# Designing a minibinder against a Chloroflexota transcriptional repressor, edit by edit

The target is a transcriptional repressor from an unclassified member of the Chloroflexota; the chain shown may be one domain of it.

Target sequence: MGQGQETPEDELRSAGLRVTEQRARVLEIIHSRGPHLGAEEIYAAAREDDADVSLATVYRTMRALRRAGLVELRFFGPDHTHEHYEATGGPEHYHFTCKRCGRVSEFETPVIERLREDLARRNRWDIRQAFFSLEGVCADCASGAEG

The starting design is a 71-residue minibinder that mixes strands, loops and a helix rich in charged residues.

Starting design: NKDKPIKVIVKEYGEEAPSILYFKTLKKVRKFLKKEIREYRLDGVSVTFIVQSKDINLKIEKNFKGLPDNQ

Modelling did not settle on a placement for this design against the target, so there were no contacts to reason from at the outset. Every structure and binding effect described here was computed, not measured, and whether any of these designs really binds is unknown.

Below, "the template" is the best design so far. Each variant was compared with it, and edits were carried forward only when the variant was predicted to bind better.

## 1. E39D and D43W

This variant changed two acids on the binder's helix, E39D and D43W, and together they were predicted to weaken binding. The template stayed as it was. E39D keeps the negative charge on a shorter side chain, while D43W replaces an acid with a large, neutral aromatic. Losing the charge at 43 may have hurt, but neither design had a reliable placement, so no contacts could test that idea.

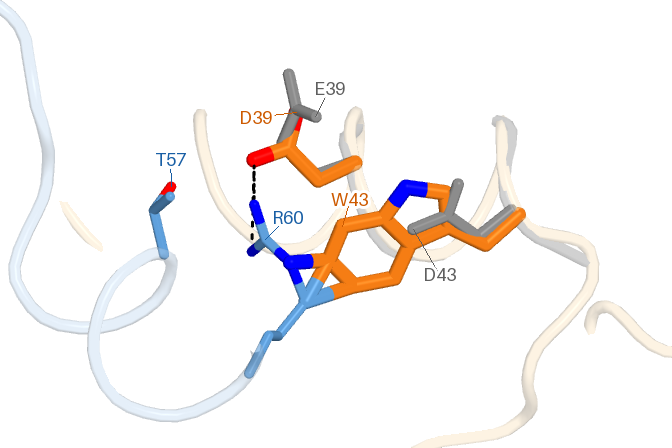
Binder edits E39D and D43W, old side chains in gray and new ones in orange, with target residues T57 and R60 in blue; the old binder is laid onto the new pose. Each close-up shows one of several predicted models, with close polar atoms joined by dashes; the text goes by what most predictions agree on, which may be fewer bonds.

## 2. L42F

L42F, a single edit near the end of the same helix, was computed to be unfavorable, and the template was kept. Both side chains are nonpolar, but phenylalanine is bulkier and aromatic. Size is therefore the likelier problem, though with no dependable placement before or after, the contacts could not confirm it.

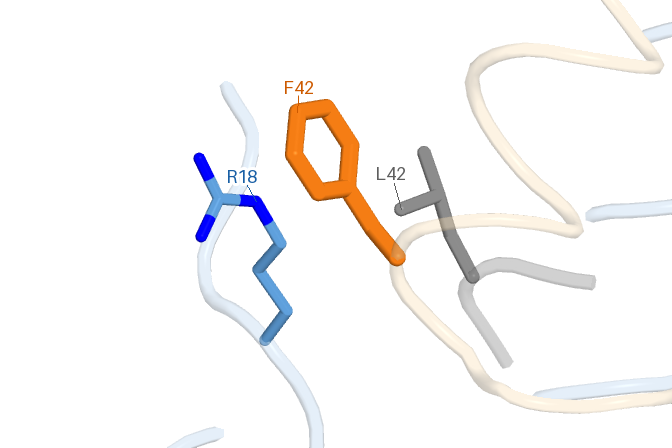
Binder edit L42F, with target residue R18.

## 3. E15D, A17L and T25S

Three edits arrived together, E15D, A17L and T25S, and the combination was predicted to strengthen binding. It became the new template, now with a usable placement. In one binder loop, D15 formed salt bridges with the target's R63 and R66, and L17 packed against the target's F75. S25, in another loop, had no lasting contact. An acid facing two arginines is sensible charge pairing, but no variant separated the three edits, so the gain belongs to the set.

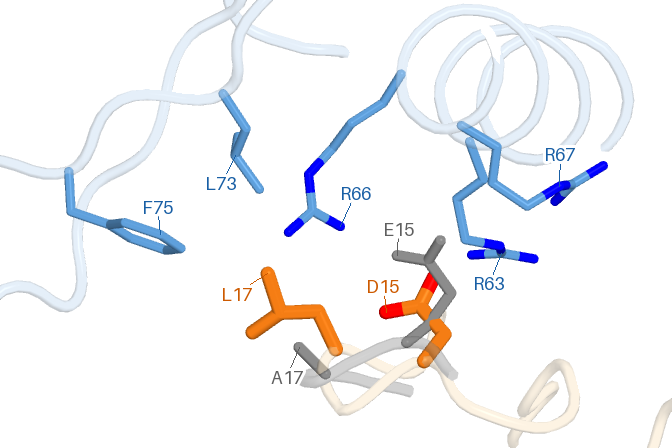
Binder edits E15D and A17L, with target residues R63, R66, R67, L73 and F75.

## 4. L21V and Y40D

L21V, on a strand, and Y40D, on the helix, were together computed to be strongly unfavorable, so the template stood. In the template, L21 packed against the target's L55, A56 and Y59, while Y40 lay against R60 and hydrogen-bonded to R63. The variant had no reliable placement to keep those contacts. Both edits shrink the side chain, which probably cost packing; the new acid's charge should have suited the arginines, yet it did not rescue the pair.

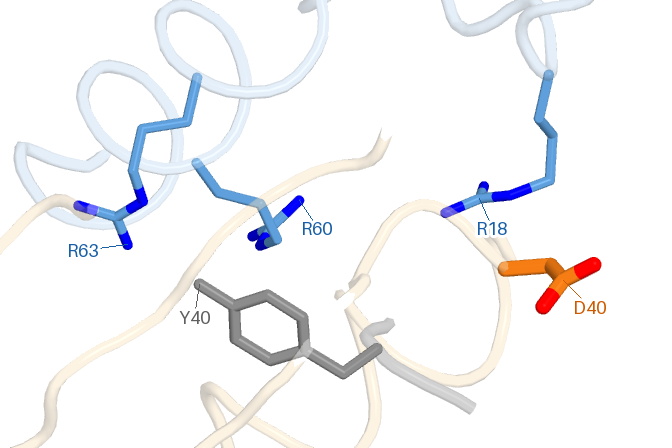
Binder edit Y40D, with target residues R18, R60 and R63; the variant is laid onto the earlier design's pose.

## 5. K35Q and L42D

The next pair, K35Q and L42D, both on the helix, was predicted to weaken binding, and neither edit was kept. K35 had only slight contact with the target's T57 and R60, whereas L42 packed against R18. After the edits the placement was no longer trustworthy. Aspartate could in principle pair with R18, so the loss may reflect leucine's missing nonpolar bulk, but the two edits were not tested apart.

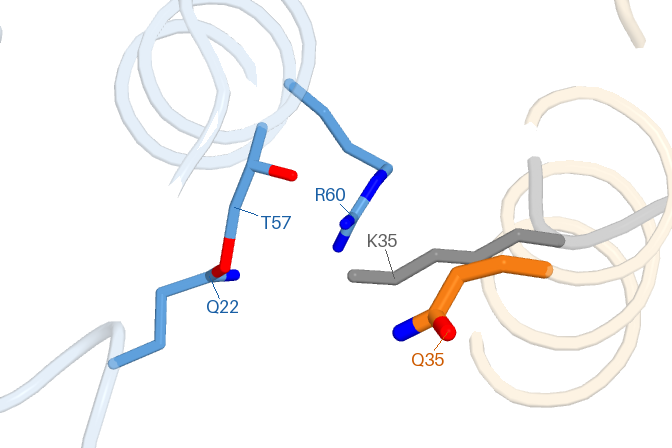
Binder edit K35Q, with target residues Q22, T57 and R60.

## 6. E12A and L21I

E12A and L21I, on two different strands, were jointly computed to be unfavorable. The template was unchanged. E12 had packed against the target's R63 and formed salt bridges with R63 and R67; L21 had held its place against L55, A56 and Y59. Alanine has no charge to offer those arginines, a likely part of the loss. Isoleucine matches leucine in size but not in shape, and its share cannot be separated.

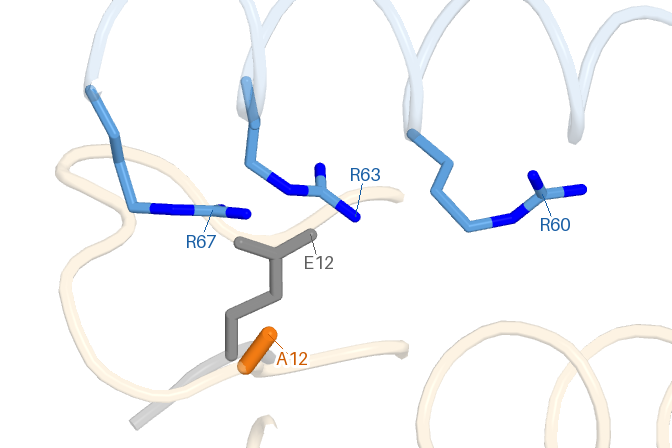
Binder edit E12A, with target residues R60, R63 and R67; the variant is laid onto the earlier design's pose.

## 7. E12D and E36G

With E12D on the strand and E36G on the helix, binding was predicted to weaken greatly, and the template was retained. E12 had the arginine contacts just described, and E36 formed a salt bridge with the target's R60. E12D keeps the charge on a shorter side chain; E36G removes the side chain altogether. The likeliest reason is weakened pairing with the arginines, though the variant's unsettled placement leaves each edit's part unknown.

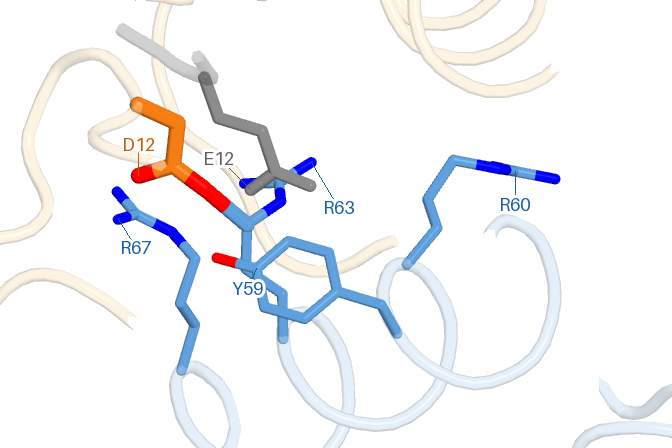
Binder edit E12D, with target residues Y59, R60, R63 and R67.

## 8. I50T

I50T, a single edit on a strand, was predicted to leave binding essentially unchanged, so it was not carried forward. Neither isoleucine nor threonine had a steady contact with the target. The swap from nonpolar to polar probably mattered little because the position lies away from the interface.

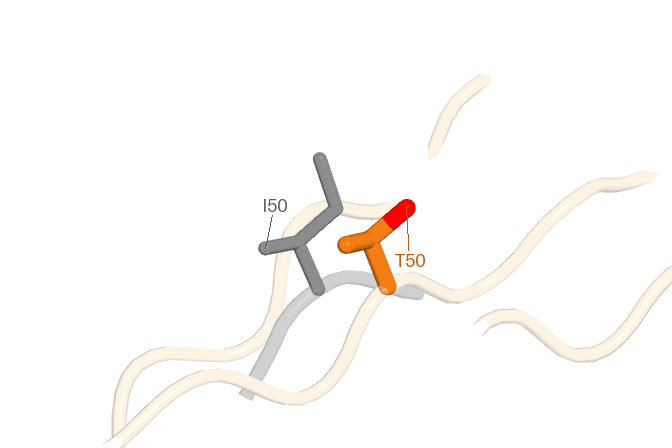
Binder edit I50T, with no target residue close enough to be drawn.

## 9. D15E, L42K and K65A

This triple variant, D15E and K65A in loops and L42K on the helix, was computed to be unfavorable, and the template remained in place. D15 had paired with the target's R63 and R66, L42 had packed against R18, and K65 had touched nothing steadily. No reliable placement survived. L42K sets a positive charge where the neighbor is an arginine, a plausible source of repulsion, but the three edits cannot be ranked against one another.

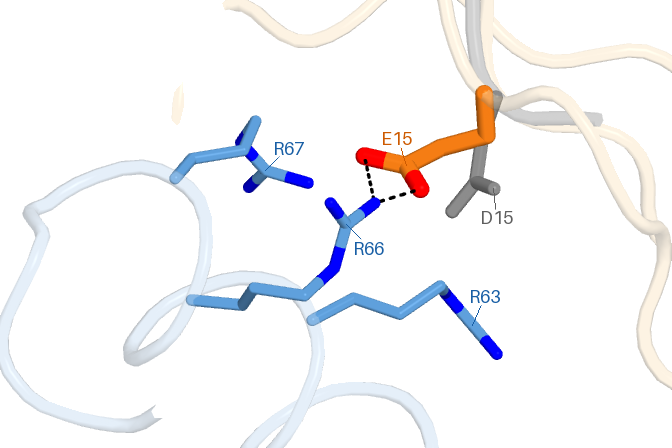
Binder edit D15E, with target residues R63, R66 and R67.

## 10. P68G

P68G, in a loop close to the binder's C-terminus, was computed to be neutral, and the template was kept. Neither proline nor glycine made a steady contact with the target. That absence is the simplest explanation for the flat result.

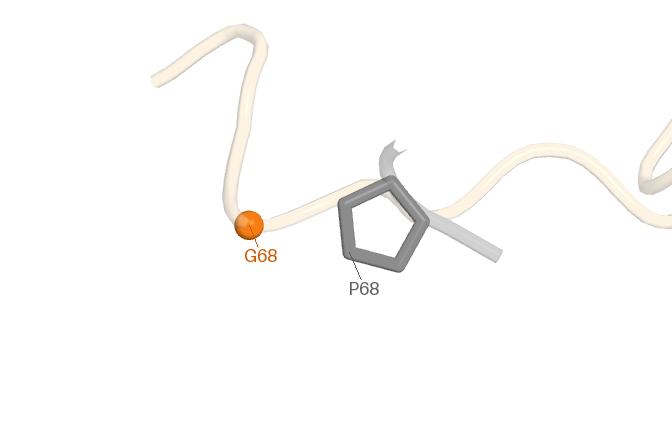
Binder edit P68G, with the old binder laid onto the new pose and no target residue close enough to be drawn.

## 11. L42V and N70P

L42V on the helix and N70P in the C-terminal loop were together predicted to weaken binding; neither was adopted. L42 had packed against the target's R18, while N70 had no steady contact. Valine is nonpolar like leucine but smaller, so it may have filled the space beside R18 less well. The variant had no dependable placement, and the role of N70P is unresolved.

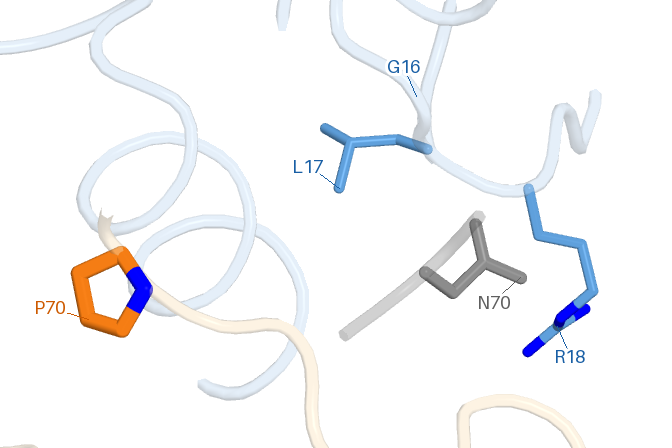
Binder edit N70P, with the target's own G16, L17 and R18; the variant is laid onto the earlier design's pose.

## 12. F23Y

F23Y, a single edit on a strand, was predicted to strengthen binding, and it was carried into the template. F23 had no steady contact with the target, and Y23 gained only a faint one with A56. Because nothing else changed, the improvement can be assigned to this edit. So slight a contact does not really explain it, however.

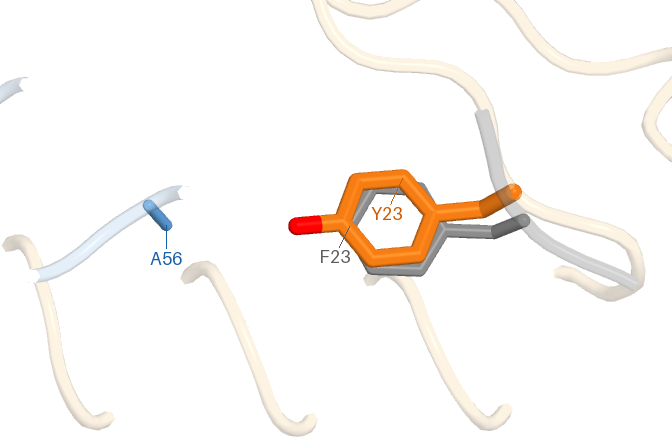
Binder edit F23Y, with target residue A56.

## 13. N57D

N57D, on another strand, was computed to make no real difference, and the template was left alone. Neither asparagine nor aspartate touched the target steadily. An added negative charge might be expected to help against an arginine-rich surface, but here it was probably too far away to matter.

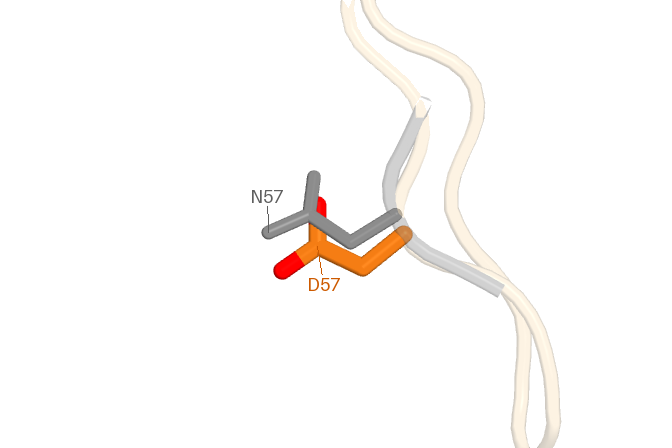
Binder edit N57D, with no target residue close enough to be drawn.

## 14. D15E, K35R and D43S

D15E in the loop, with K35R and D43S on the helix, was computed to be strongly unfavorable as a set, and the template did not change. D15 had paired with the target's R63 and R66, and D43 with R18 and R23. K35 had hydrogen-bonded to T57 while sitting near the like-charged R60. Serine cannot replace the charge of D43, which may account for some of the loss, but no single edit can be blamed.

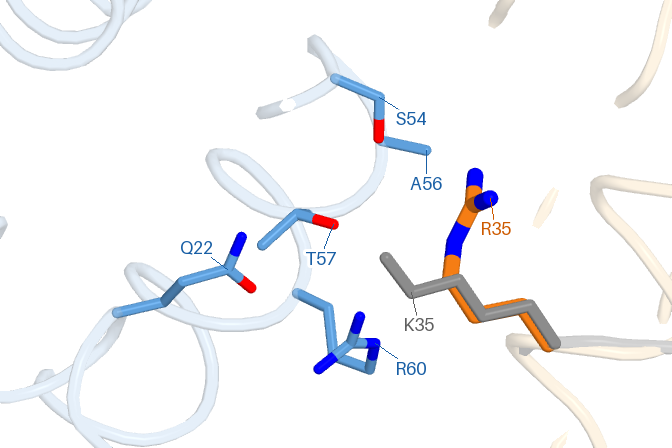
Binder edit K35R, with target residues Q22, S54, A56, T57 and R60; the variant is laid onto the earlier design's pose.

## 15. Y13K and F32M

Y13K, in a loop, and F32M, on the helix, were together predicted to strengthen binding greatly, and both entered the template. Y13 had made no steady contact; K13 hydrogen-bonded to the target's R67 through its backbone, not its side chain. F32 had packed against A56, and M32 touched it only lightly. Elsewhere, E36 now packed against A56, and K35 no longer crowded R60. Relief of that like-charge clash may have helped, but the edits were not separated.

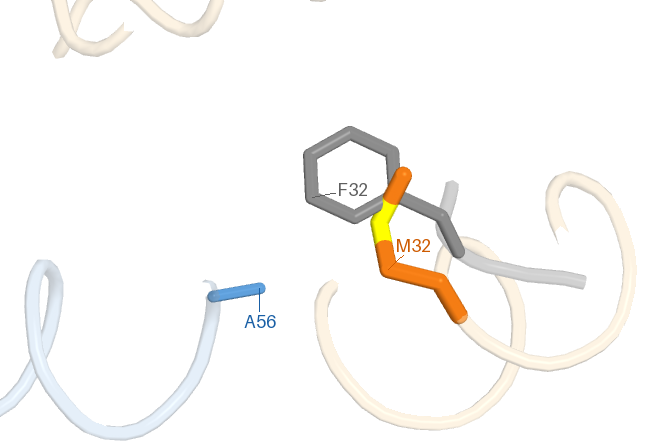
Binder edit F32M, with target residue A56.

## 16. E39L and D43A

The pair E39L and D43A, both on the helix, was predicted to weaken binding greatly, so the template was kept. E39 had formed salt bridges with the target's R18 and R60, packed against R60, and hydrogen-bonded to R18 through its backbone. D43 had paired with R18 and R23. Both replacements are uncharged, and losing two acids beside three arginines is the probable reason, though their separate costs are unknown.

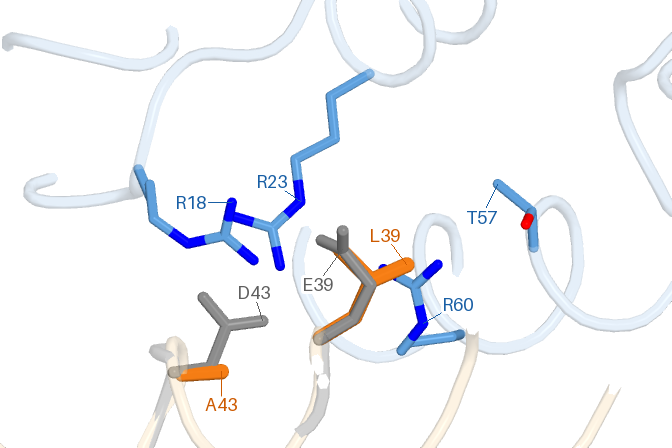
Binder edits E39L and D43A, with target residues R18, R23, T57 and R60; the variant is laid onto the earlier design's pose.

## The final design

The best design overall was the one formed by Y13K and F32M, which also carries E15D, A17L, T25S and F23Y. It was predicted to bind far better than the starting design, with a well-defined placement.

Final design: NKDKPIKVIVKEKGDELPSILYYKSLKKVRKMLKKEIREYRLDGVSVTFIVQSKDINLKIEKNFKGLPDNQ

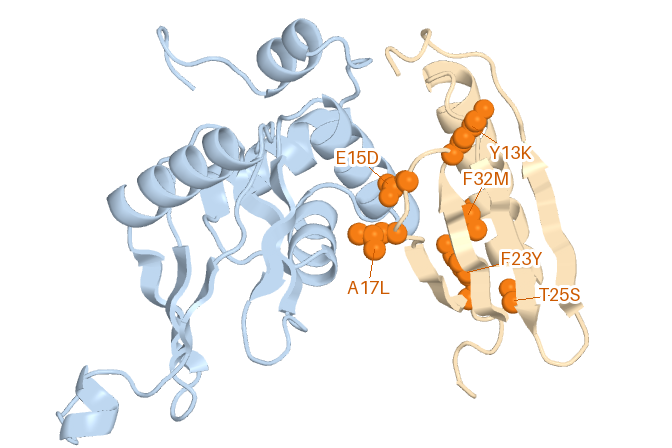
The whole final complex, with the target in pale blue, the binder in pale orange, and the side chains that differ from the start as orange spheres.

## What this target wants from a binder

The predictions favor acids facing the target's arginines. In the final model, E12 pairs with R67, D15 with R63 and R66, E36 with R60, E39 with R18 and R60, and D43 with R18 and R23. Charge alone does not seem to be enough: E12D, D15E and E39D all kept it, yet appeared only in variants predicted to be worse. Each had company, so the preference for an exact length is tentative. At 43, tryptophan, serine and alanine all removed the acid, and all came in losing combinations.

Between the charges, the predictions favor a few well-fitted larger side chains. L21 covers L55, A56 and Y59, Y40 lies against R60, and L42 packs against R18. Leucine looks best at 42: phenylalanine was unfavorable on its own, and aspartate, lysine and valine were unfavorable in company. The evidence at 21 and 40 comes only from paired edits.

K35 is best left as lysine for now, since glutamine and arginine both appeared in weaker combinations; in the final model it hydrogen-bonds to Q22. Tyrosine at 23 is favored by a clean single edit, even though its contact explains little. Positions 50, 57 and 68 tolerated their single edits, so they offer freedom but little predicted gain.

What to avoid, then, is removing acids that face arginines, placing new positive charge beside R18, and trimming the side chains that pack on the target.